Q: An arginine sits in a loop at the antibody's site on this target, a fibronectin type-III domain-containing protein from Blautia. What are the sequences?

Target: MEKSPAKNQASISWKPVKSITAYQIQYSTSSNFKGAKTITAKGSSKSAILKKLTRGKKYYIRIRTYKTVSKKNYYSVWSRTSSVKIK

Starting antibody Fv: VH: EVQLLQSGAELVRPGALVKLSCKASGFTSDDGFLHWVKQRPEQGLEWFGWIDPDDGGPIYDPKFQGKASITADTSSNTAYLQLSSLTSEDTAVYYCAGEDTLIQAMAYWGQGTSVTVSS VL: DVLMTQTPLSLPVSLGDQASISCRSSQSLLHFSGNNMLEWYLQKPGQSPKLLIYKASNRFSGVPDRFSGSGSGTDFTLKISRVEAEDLGVYYCFQSNQEPRTFGGGTKLEIK

Modelled complex:
């Protein structure tokens, strides 16, 4: 679930996935994710806040999980692309 | 209410290039995606990709990159599908379809454009 | 890529019959939102496809309640409780959970 509840911000929420290390969230004003910014959320999380976004712009968002085993990350596929317009 | 009007039928020679159009009207969300779908004669549906008209950066099925180029013109609410280096395998009906933001599915379909590649 | 397998390929029926169409995906279609991103489309002869079901079980506006979708994860079903002549055509399942988005091979609903 993606919303812009405050100026220059987006809120993303999800159903928690068990037995993972973290979520990786990418966002960009380009739908192909060129120049995308990436943040990491703890595996126990069910939401994240994206800050310092440009007002009135549409941002494209995708999320994946990863599990760290022996210092190597194993990633899921990216979710479908979603979008939100920033207040 | 939402209407997608596609350009007319094309009869073309192998090796040619065609550009198909899909004009949207009554589209109420500024964040809906526009999809292109191919259907060869008596065959199933194949998804080519989508574009958000607001962004202009399309997403393709990798199998059709290089064959297809998806673009959009937000000033005219029109999306385009360009097909290059045409062969008999490109003879098909090409649909545009509009994704509704709330439903997150292709709720609106154009009438299709028939492309015939004839030697 | 997510492979979408429909069965049967052809489904002959008499009018008034119940019909059931299966769609199986090679990967889970459960999105982080909790929705299963699986759609059903009907293409009647000579027409464009039409959306019937979205998010596995929701009927699109104007779709009769004799159509119902069910399933989760990798296994999905479309049921028609009483087949009418206007229901004849080819049914496609479609996953929109990840790129590239993919159609099933289709199931032709036809009169015996």
């Amino acid at each position: 679930m993606e919303k812009s509840p405050a100026k220059n911000q987006a809120s993303i929420s999800w159903k928690p996935v068990k037995s993972i290390t973290a979520y990786q969230i990418q966002y960009s004003t380009s739908s192909n994710f060129k120049g995308a910014k990436t943040i990491t959320a703890k595996g126990s999380s069910k939401s994240a806040i994206l800050k310092k976004l440009t007002r009135g712009k549409k941002y494209y968002i995708r999320i994946r999980t990863y599990k760290t085993v022996s210092k190597k990350n194993y990633y899921s596929v990216w979710s479908r692309t979603s979008s939100v317009k920033i207040k | 209410e939402v209407q997608l009007l596609q350009s007319g039928a094309e009869l073309v020679r192998p090796g040619a290039l065609v550009k198909l159009s899909c004009k949207a009207s009554g589209f109420t969300s500024d964040d809906g995606f526009l999809h292109w779908v191919k259907q060869r004669p008596e065959q199933g549906l194949e998804w080519f990709g989508w574009i958000d008209p607001d962004d202009g950066g399309p997403i393709y099925d990798p199998k059709f990159q290089g064959k297809a180029s998806i673009t959009a013109d937000t000033s005219s609410n029109t999306a385009y599908l360009q097909l290059s280096s045409l062969t008999s395998e490109d003879t098909a009906v090409y649909y545009c379809a509009g994704e509704d933001t709330l439903i997150q599915a292709m709720a609106y379909w154009g009438q299709g454009t028939s492309v015939t590649v004839s030697s | 890529d997510v492979l979408m397998t429909q069965t049967p390929l052809s489904l002959p029926v008499s009018l008034g019959d119940q019909a059931s169409i299966s769609c199986r995906s090679s990967q889970s279609l459960l999105h982080f939102s909790g929705n299963n991103m699986l759609e059903w489309y009907l293409q009647k002869p000579g027409q464009s496809p039409k959306l019937l079901i979205y998010k596995a079980s929701n009927r699109f506006s104007g779709v009769p309640d004799r159509f119902s979708g069910s399933g989760s994860g990798t296994d999905f079903t479309l049921k028609i409780s009483r087949v009418e002549a206007e229901d004849l055509g080819v049914y496609y399942c479609f996953q929109s959970n990840q790129e590239p988005r993919t159609f099933g091979g289709g199931t032709k609903l036809e009169i015996k």

A: Structures and binding outcomes here are all computed, with no measured affinities behind them. That arginine is R80. Antibody residues are marked HC or LC for heavy or light chain, numbered sequentially along each; unmarked residues are the target's. The starting design is the first baseline.

Q: What does LC F32L/E99L do?

A: It is predicted to weaken binding greatly. LC F32, in CDR-L1, lies against V17, Y23, I63, T65 and S79, while LC E99 only grazes R80 and T81. Leucine may fill the ring's space poorly, but the variant's placement is uncertain.

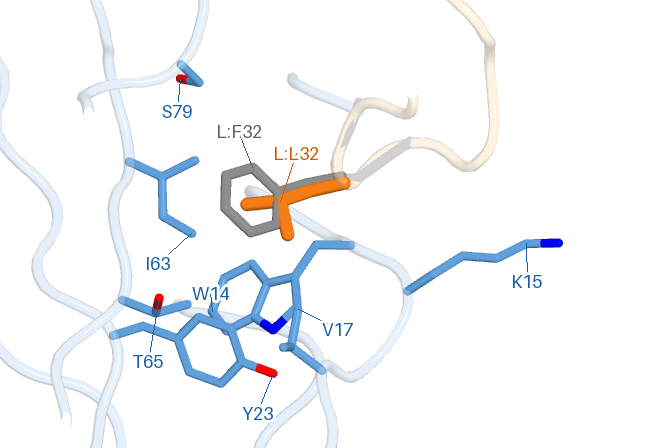
LC F32L overlaid on the baseline pose near V17, Y23 and I63, with the old side chain gray, the new orange and target residues blue. These views use one predicted model apiece and draw its polar contacts as dashes; the text goes by what most predictions agree on, which may be fewer bonds.

Q: And HC D30L with LC S33Q/N97D?

A: This is a far poorer predicted binder, with no reliable pose. Leucine cannot keep the salt bridge from HC D30, in CDR-H1, to K85. LC S33 skims K15, and LC N97 bonds backbone to backbone with R80.

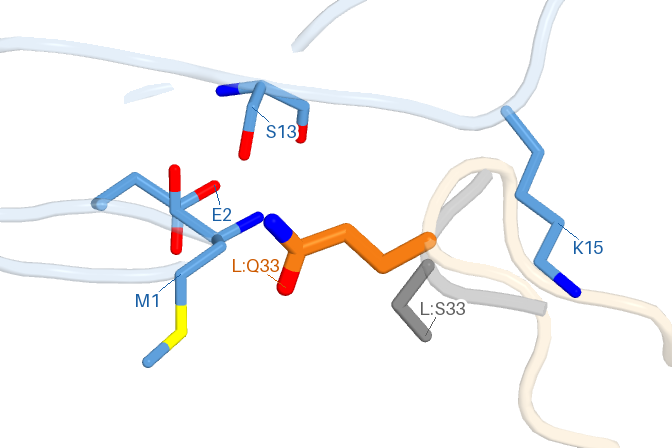
LC S33Q overlaid on the baseline pose near E2, S13 and K15.

Q: What about HC I59F with LC Q98D?

A: The pair is predicted to be very harmful. HC I59 rests against N32 and LC Q98 against V77. Added bulk or a charge beside valine could be responsible, though the new contacts are unresolved.

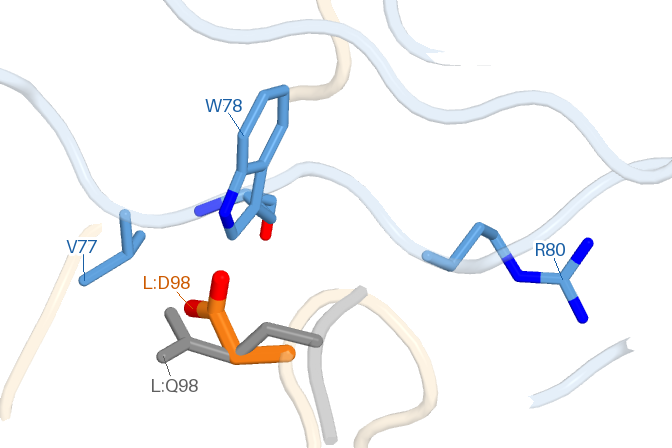
LC Q98D overlaid on the baseline pose near V77, W78 and R80.

Q: How does HC D30G/D55I fare?

A: Binding is predicted to weaken, and the pose is doubtful. Glycine gives up the K85 salt bridge, and isoleucine cannot make the side-chain hydrogen bonds that HC D55, in CDR-H2, offers S31.

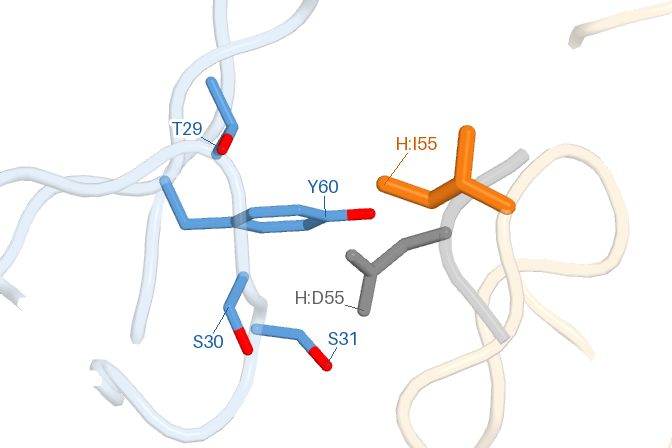
HC D55I with S30, S31 and Y60.

Q: And HC G57N/A107P?

A: This is a better predicted binder and becomes the baseline. In CDR-H2, HC N57 keeps glycine's backbone hydrogen bond to S31, adds a bond to S30 and contacts N32, so an amide seems to suit this polar loop. HC 107 makes no lasting contact either way, though proline might stiffen CDR-H3.

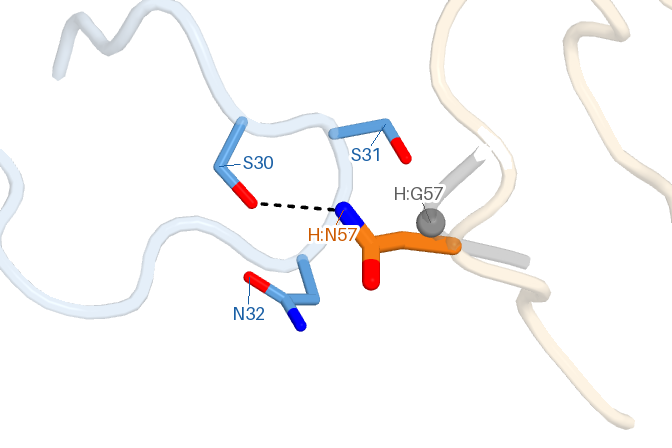
HC G57N with S30, S31 and N32.

Q: What follows from LC F32E/S96L?

A: Predicted binding falls sharply, with no dependable pose. Glutamate brings charge to the ring's largely hydrophobic patch, and leucine may crowd the backbone bond from LC S96, in CDR-L3, to R80.

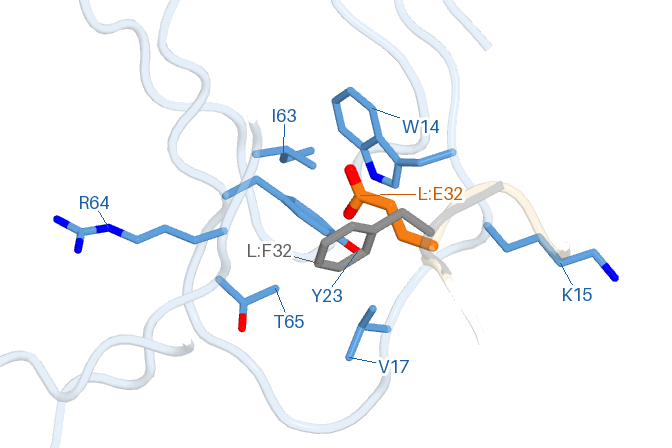
LC F32E overlaid on the baseline pose near V17, Y23 and I63.

Q: What of HC E99D with LC G34S/R101K?

A: They are predicted to be very harmful, leaving the placement unclear. HC E99, in CDR-H3, forms a salt bridge with R80 that shorter aspartate may struggle to keep. LC G34 brushes K15, and lysine preserves LC R101's positive charge near R80.

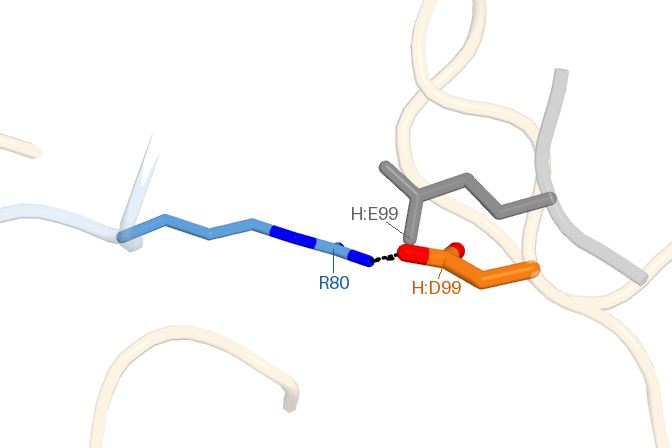
HC E99D with R80.

Q: And HC S29G/W50F with LC R101E?

A: The result is a much poorer predicted binder, without a trustworthy pose. HC S29 bonds to K58 through its backbone, and HC W50 lies against S31 and T81. Glutamate should complement R80, but any benefit may be outweighed by a smaller ring or looser CDR-H1.

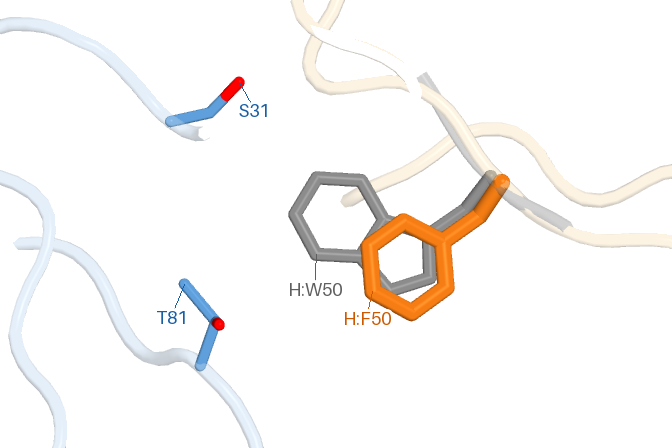
HC W50F overlaid on the baseline pose near S31 and T81.

Q: What does LC Q98V/R101L do?

A: It is predicted to weaken binding severely. LC Q98 now only skims V77, W78 and R80, and leucine removes a like charge near R80. Those contacts do not explain the loss, and the new ones are uncertain.

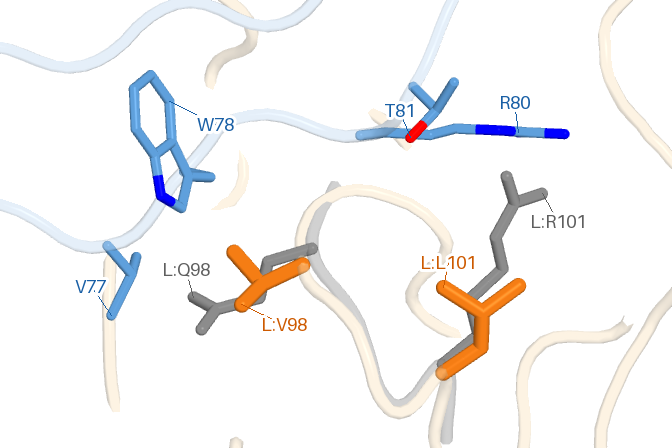
LC Q98V/R101L with V77, W78, R80 and T81.

Q: What about HC F33Y/D55T with LC H31Y?

A: This step is predicted to strengthen binding greatly and is carried forward. HC Y33 trades contact with Y60 for hydrogen bonds to S83 and the T81 backbone. HC T55 leaves S30 and S31 to lie against K58 and hydrogen-bond to Y60. The larger ring of LC Y31 reaches S79 as well as R80.

Nearby, HC W50 gains Y60, HC D52 gains contact with K58, and HC N57 now bonds to the S31 backbone, while losing its own backbone bond and N32. HC Q104 leaves R80. No single substitution can take the credit.

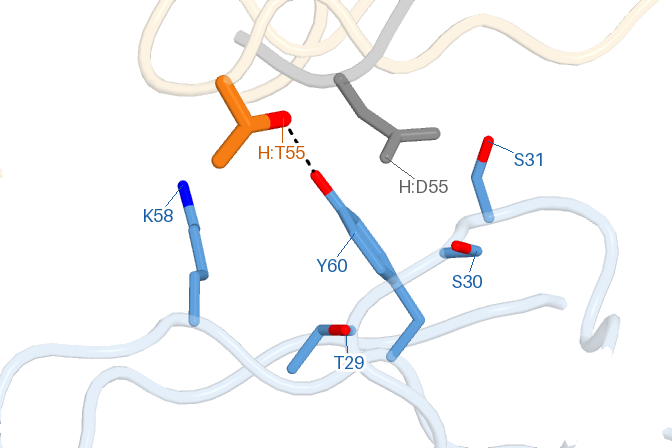
HC D55T with S30, S31, K58 and Y60.

Q: And HC T55A with LC F32N/R101I?

A: Predicted binding is far weaker, and the pose unresolved. Alanine lacks the hydroxyl that bonds to Y60, asparagine replaces the ring against I63 and S79, and isoleucine removes the charge near R80.

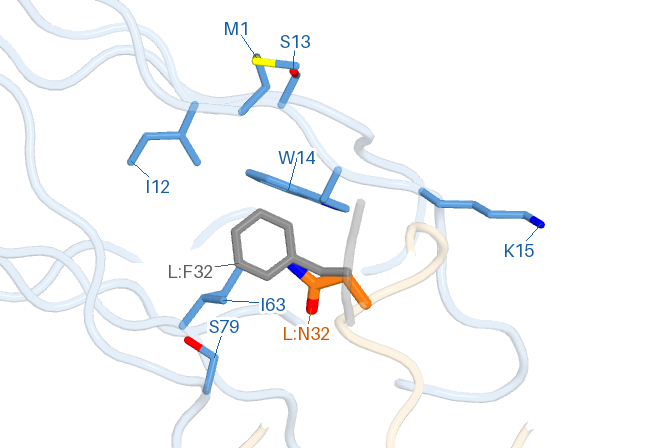
LC F32N overlaid on the baseline pose near K15, I63 and S79.

Q: How does LC F32E/G34A fare?

A: It is a much poorer predicted binder, with no clear placement. Glutamate again displaces the ring beside I63, and alanine may restrict CDR-L1 near K15. The recurring substitution is suspect, but never appears alone.

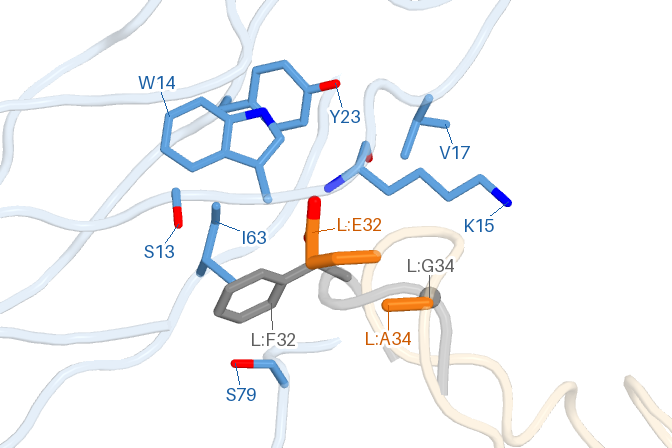
LC F32E/G34A overlaid on the baseline pose near K15, I63 and S79.

Q: What comes of LC N97L/Q98K?

A: The pair is predicted to be very harmful, and its pose is unreliable. LC N97 binds R80 through the backbone, so leucine might act by reshaping CDR-L3. Lysine adds positive charge where LC Q98 grazes V77 through R80.

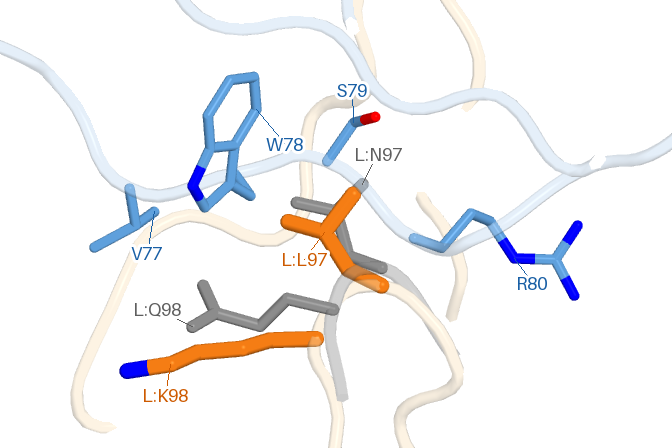
LC N97L/Q98K with V77, W78, S79 and R80.

Q: And HC Y33P/T101K?

A: It is predicted to be helpful and becomes the baseline. Proline drops tyrosine's bonds to T81 and S83, and HC K101 just reaches S83, where threonine had no lasting contact. Meanwhile HC Q104 regains R80, and LC E99 contacts R80 and hydrogen-bonds to T81. The gain may therefore be indirect.

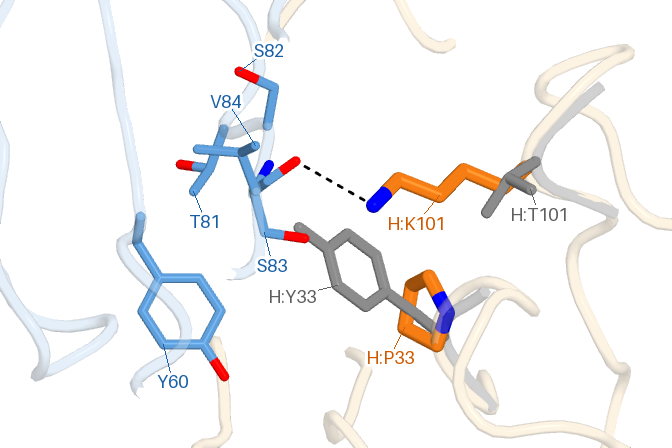
HC Y33P/T101K with Y60, T81 and S83.

Q: What does LC Y31R/F32R do?

A: It is predicted to weaken binding drastically, with no settled pose. Two positive side chains replace the rings against R80 and the I63 patch, plausibly adding repulsion from R80 and K15.

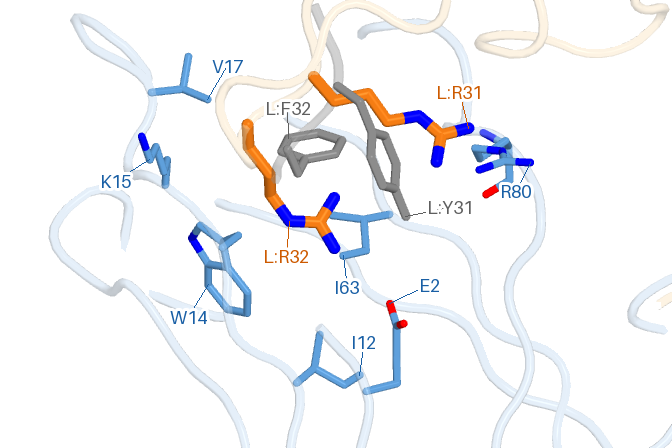
LC Y31R/F32R overlaid on the baseline pose near K15, I63 and R80.

Q: And HC D54N with LC R101L?

A: This is a poorer predicted binder. HC N54 loses the salt bridge to K58 and only brushes it, while LC L101 has no lasting contact. HC Q104 and LC M37 also leave R80, and LC F32 leaves Y23. These losses seem to outweigh any relief of repulsion.

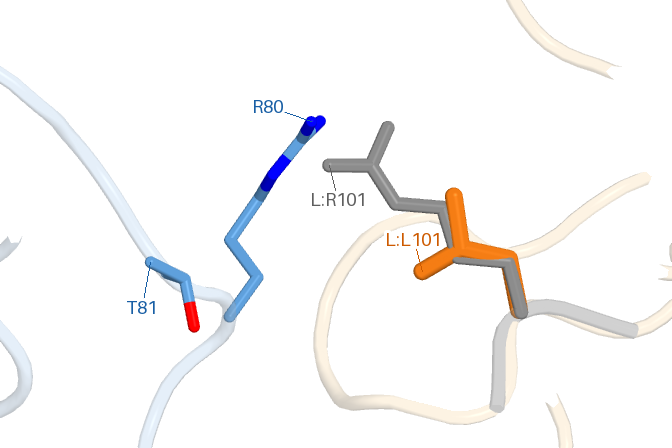
LC R101L with R80 and T81.

Q: What about HC T55P with LC S96Y?

A: They are predicted to be very harmful, and the placement is doubtful. Proline cannot keep threonine's hydrogen bond to Y60, and tyrosine may crowd the LC S96 backbone bond to R80.

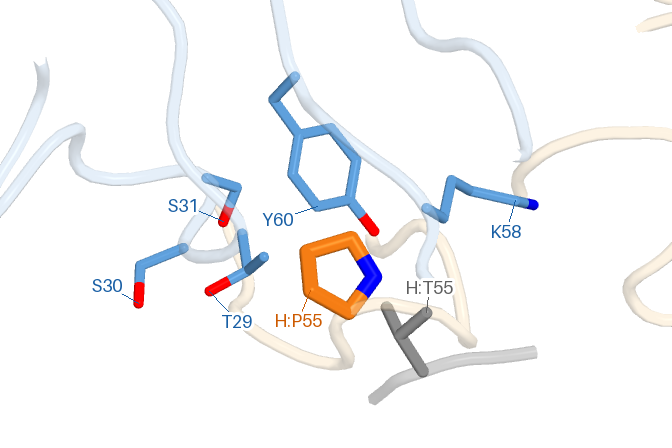
HC T55P overlaid on the baseline pose near S31, K58 and Y60.

Q: Which design is best overall?

A: The one carrying HC F33P/D55T/G57N/T101K/A107P and LC H31Y, a far better predicted binder than the start, with a confidently modelled interface.

Its sequence: VH: EVQLLQSGAELVRPGALVKLSCKASGFTSDDGPLHWVKQRPEQGLEWFGWIDPDTGNPIYDPKFQGKASITADTSSNTAYLQLSSLTSEDTAVYYCAGEDKLIQAMPYWGQGTSVTVSS VL: DVLMTQTPLSLPVSLGDQASISCRSSQSLLYFSGNNMLEWYLQKPGQSPKLLIYKASNRFSGVPDRFSGSGSGTDFTLKISRVEAEDLGVYYCFQSNQEPRTFGGGTKLEIK

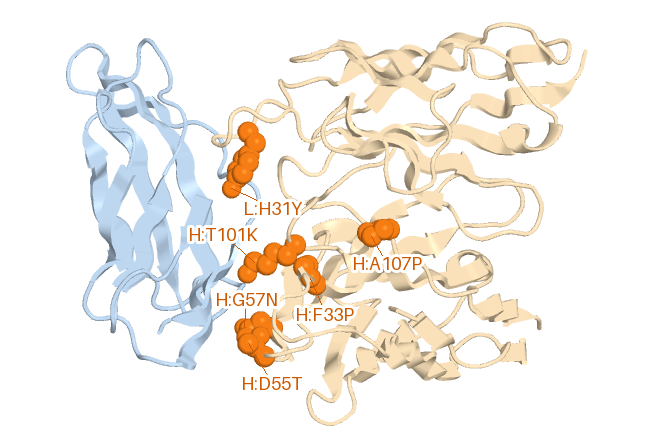
The final complex, target pale blue and antibody pale orange, with side chains that differ from the start as orange spheres.

Q: What does this target want from a binder?

A: The predictions favor surrounding R80 with a salt bridge from HC E99, an aromatic ring at LC 31, contacts from HC Q104 and LC M37, and backbone bonds from LC S96 and N97. LC E99 adds hydrogen bonds to neighboring T81. The patch around V17, Y23 and I63 suits phenylalanine at LC 32. K58 and Y60 suit aspartates at HC 52 and 54, threonine at HC 55 and tryptophan at HC 50, while the S31 loop suits asparagine at HC 57.

Since substitutions always come in groups, each preference is an inference. The predictions argue against replacing LC F32, adding bulk at LC S96, shortening HC E99 or neutralizing HC D54. They also discourage changing LC R101: despite its like charge beside R80, every variant that replaces it is a poorer predicted binder.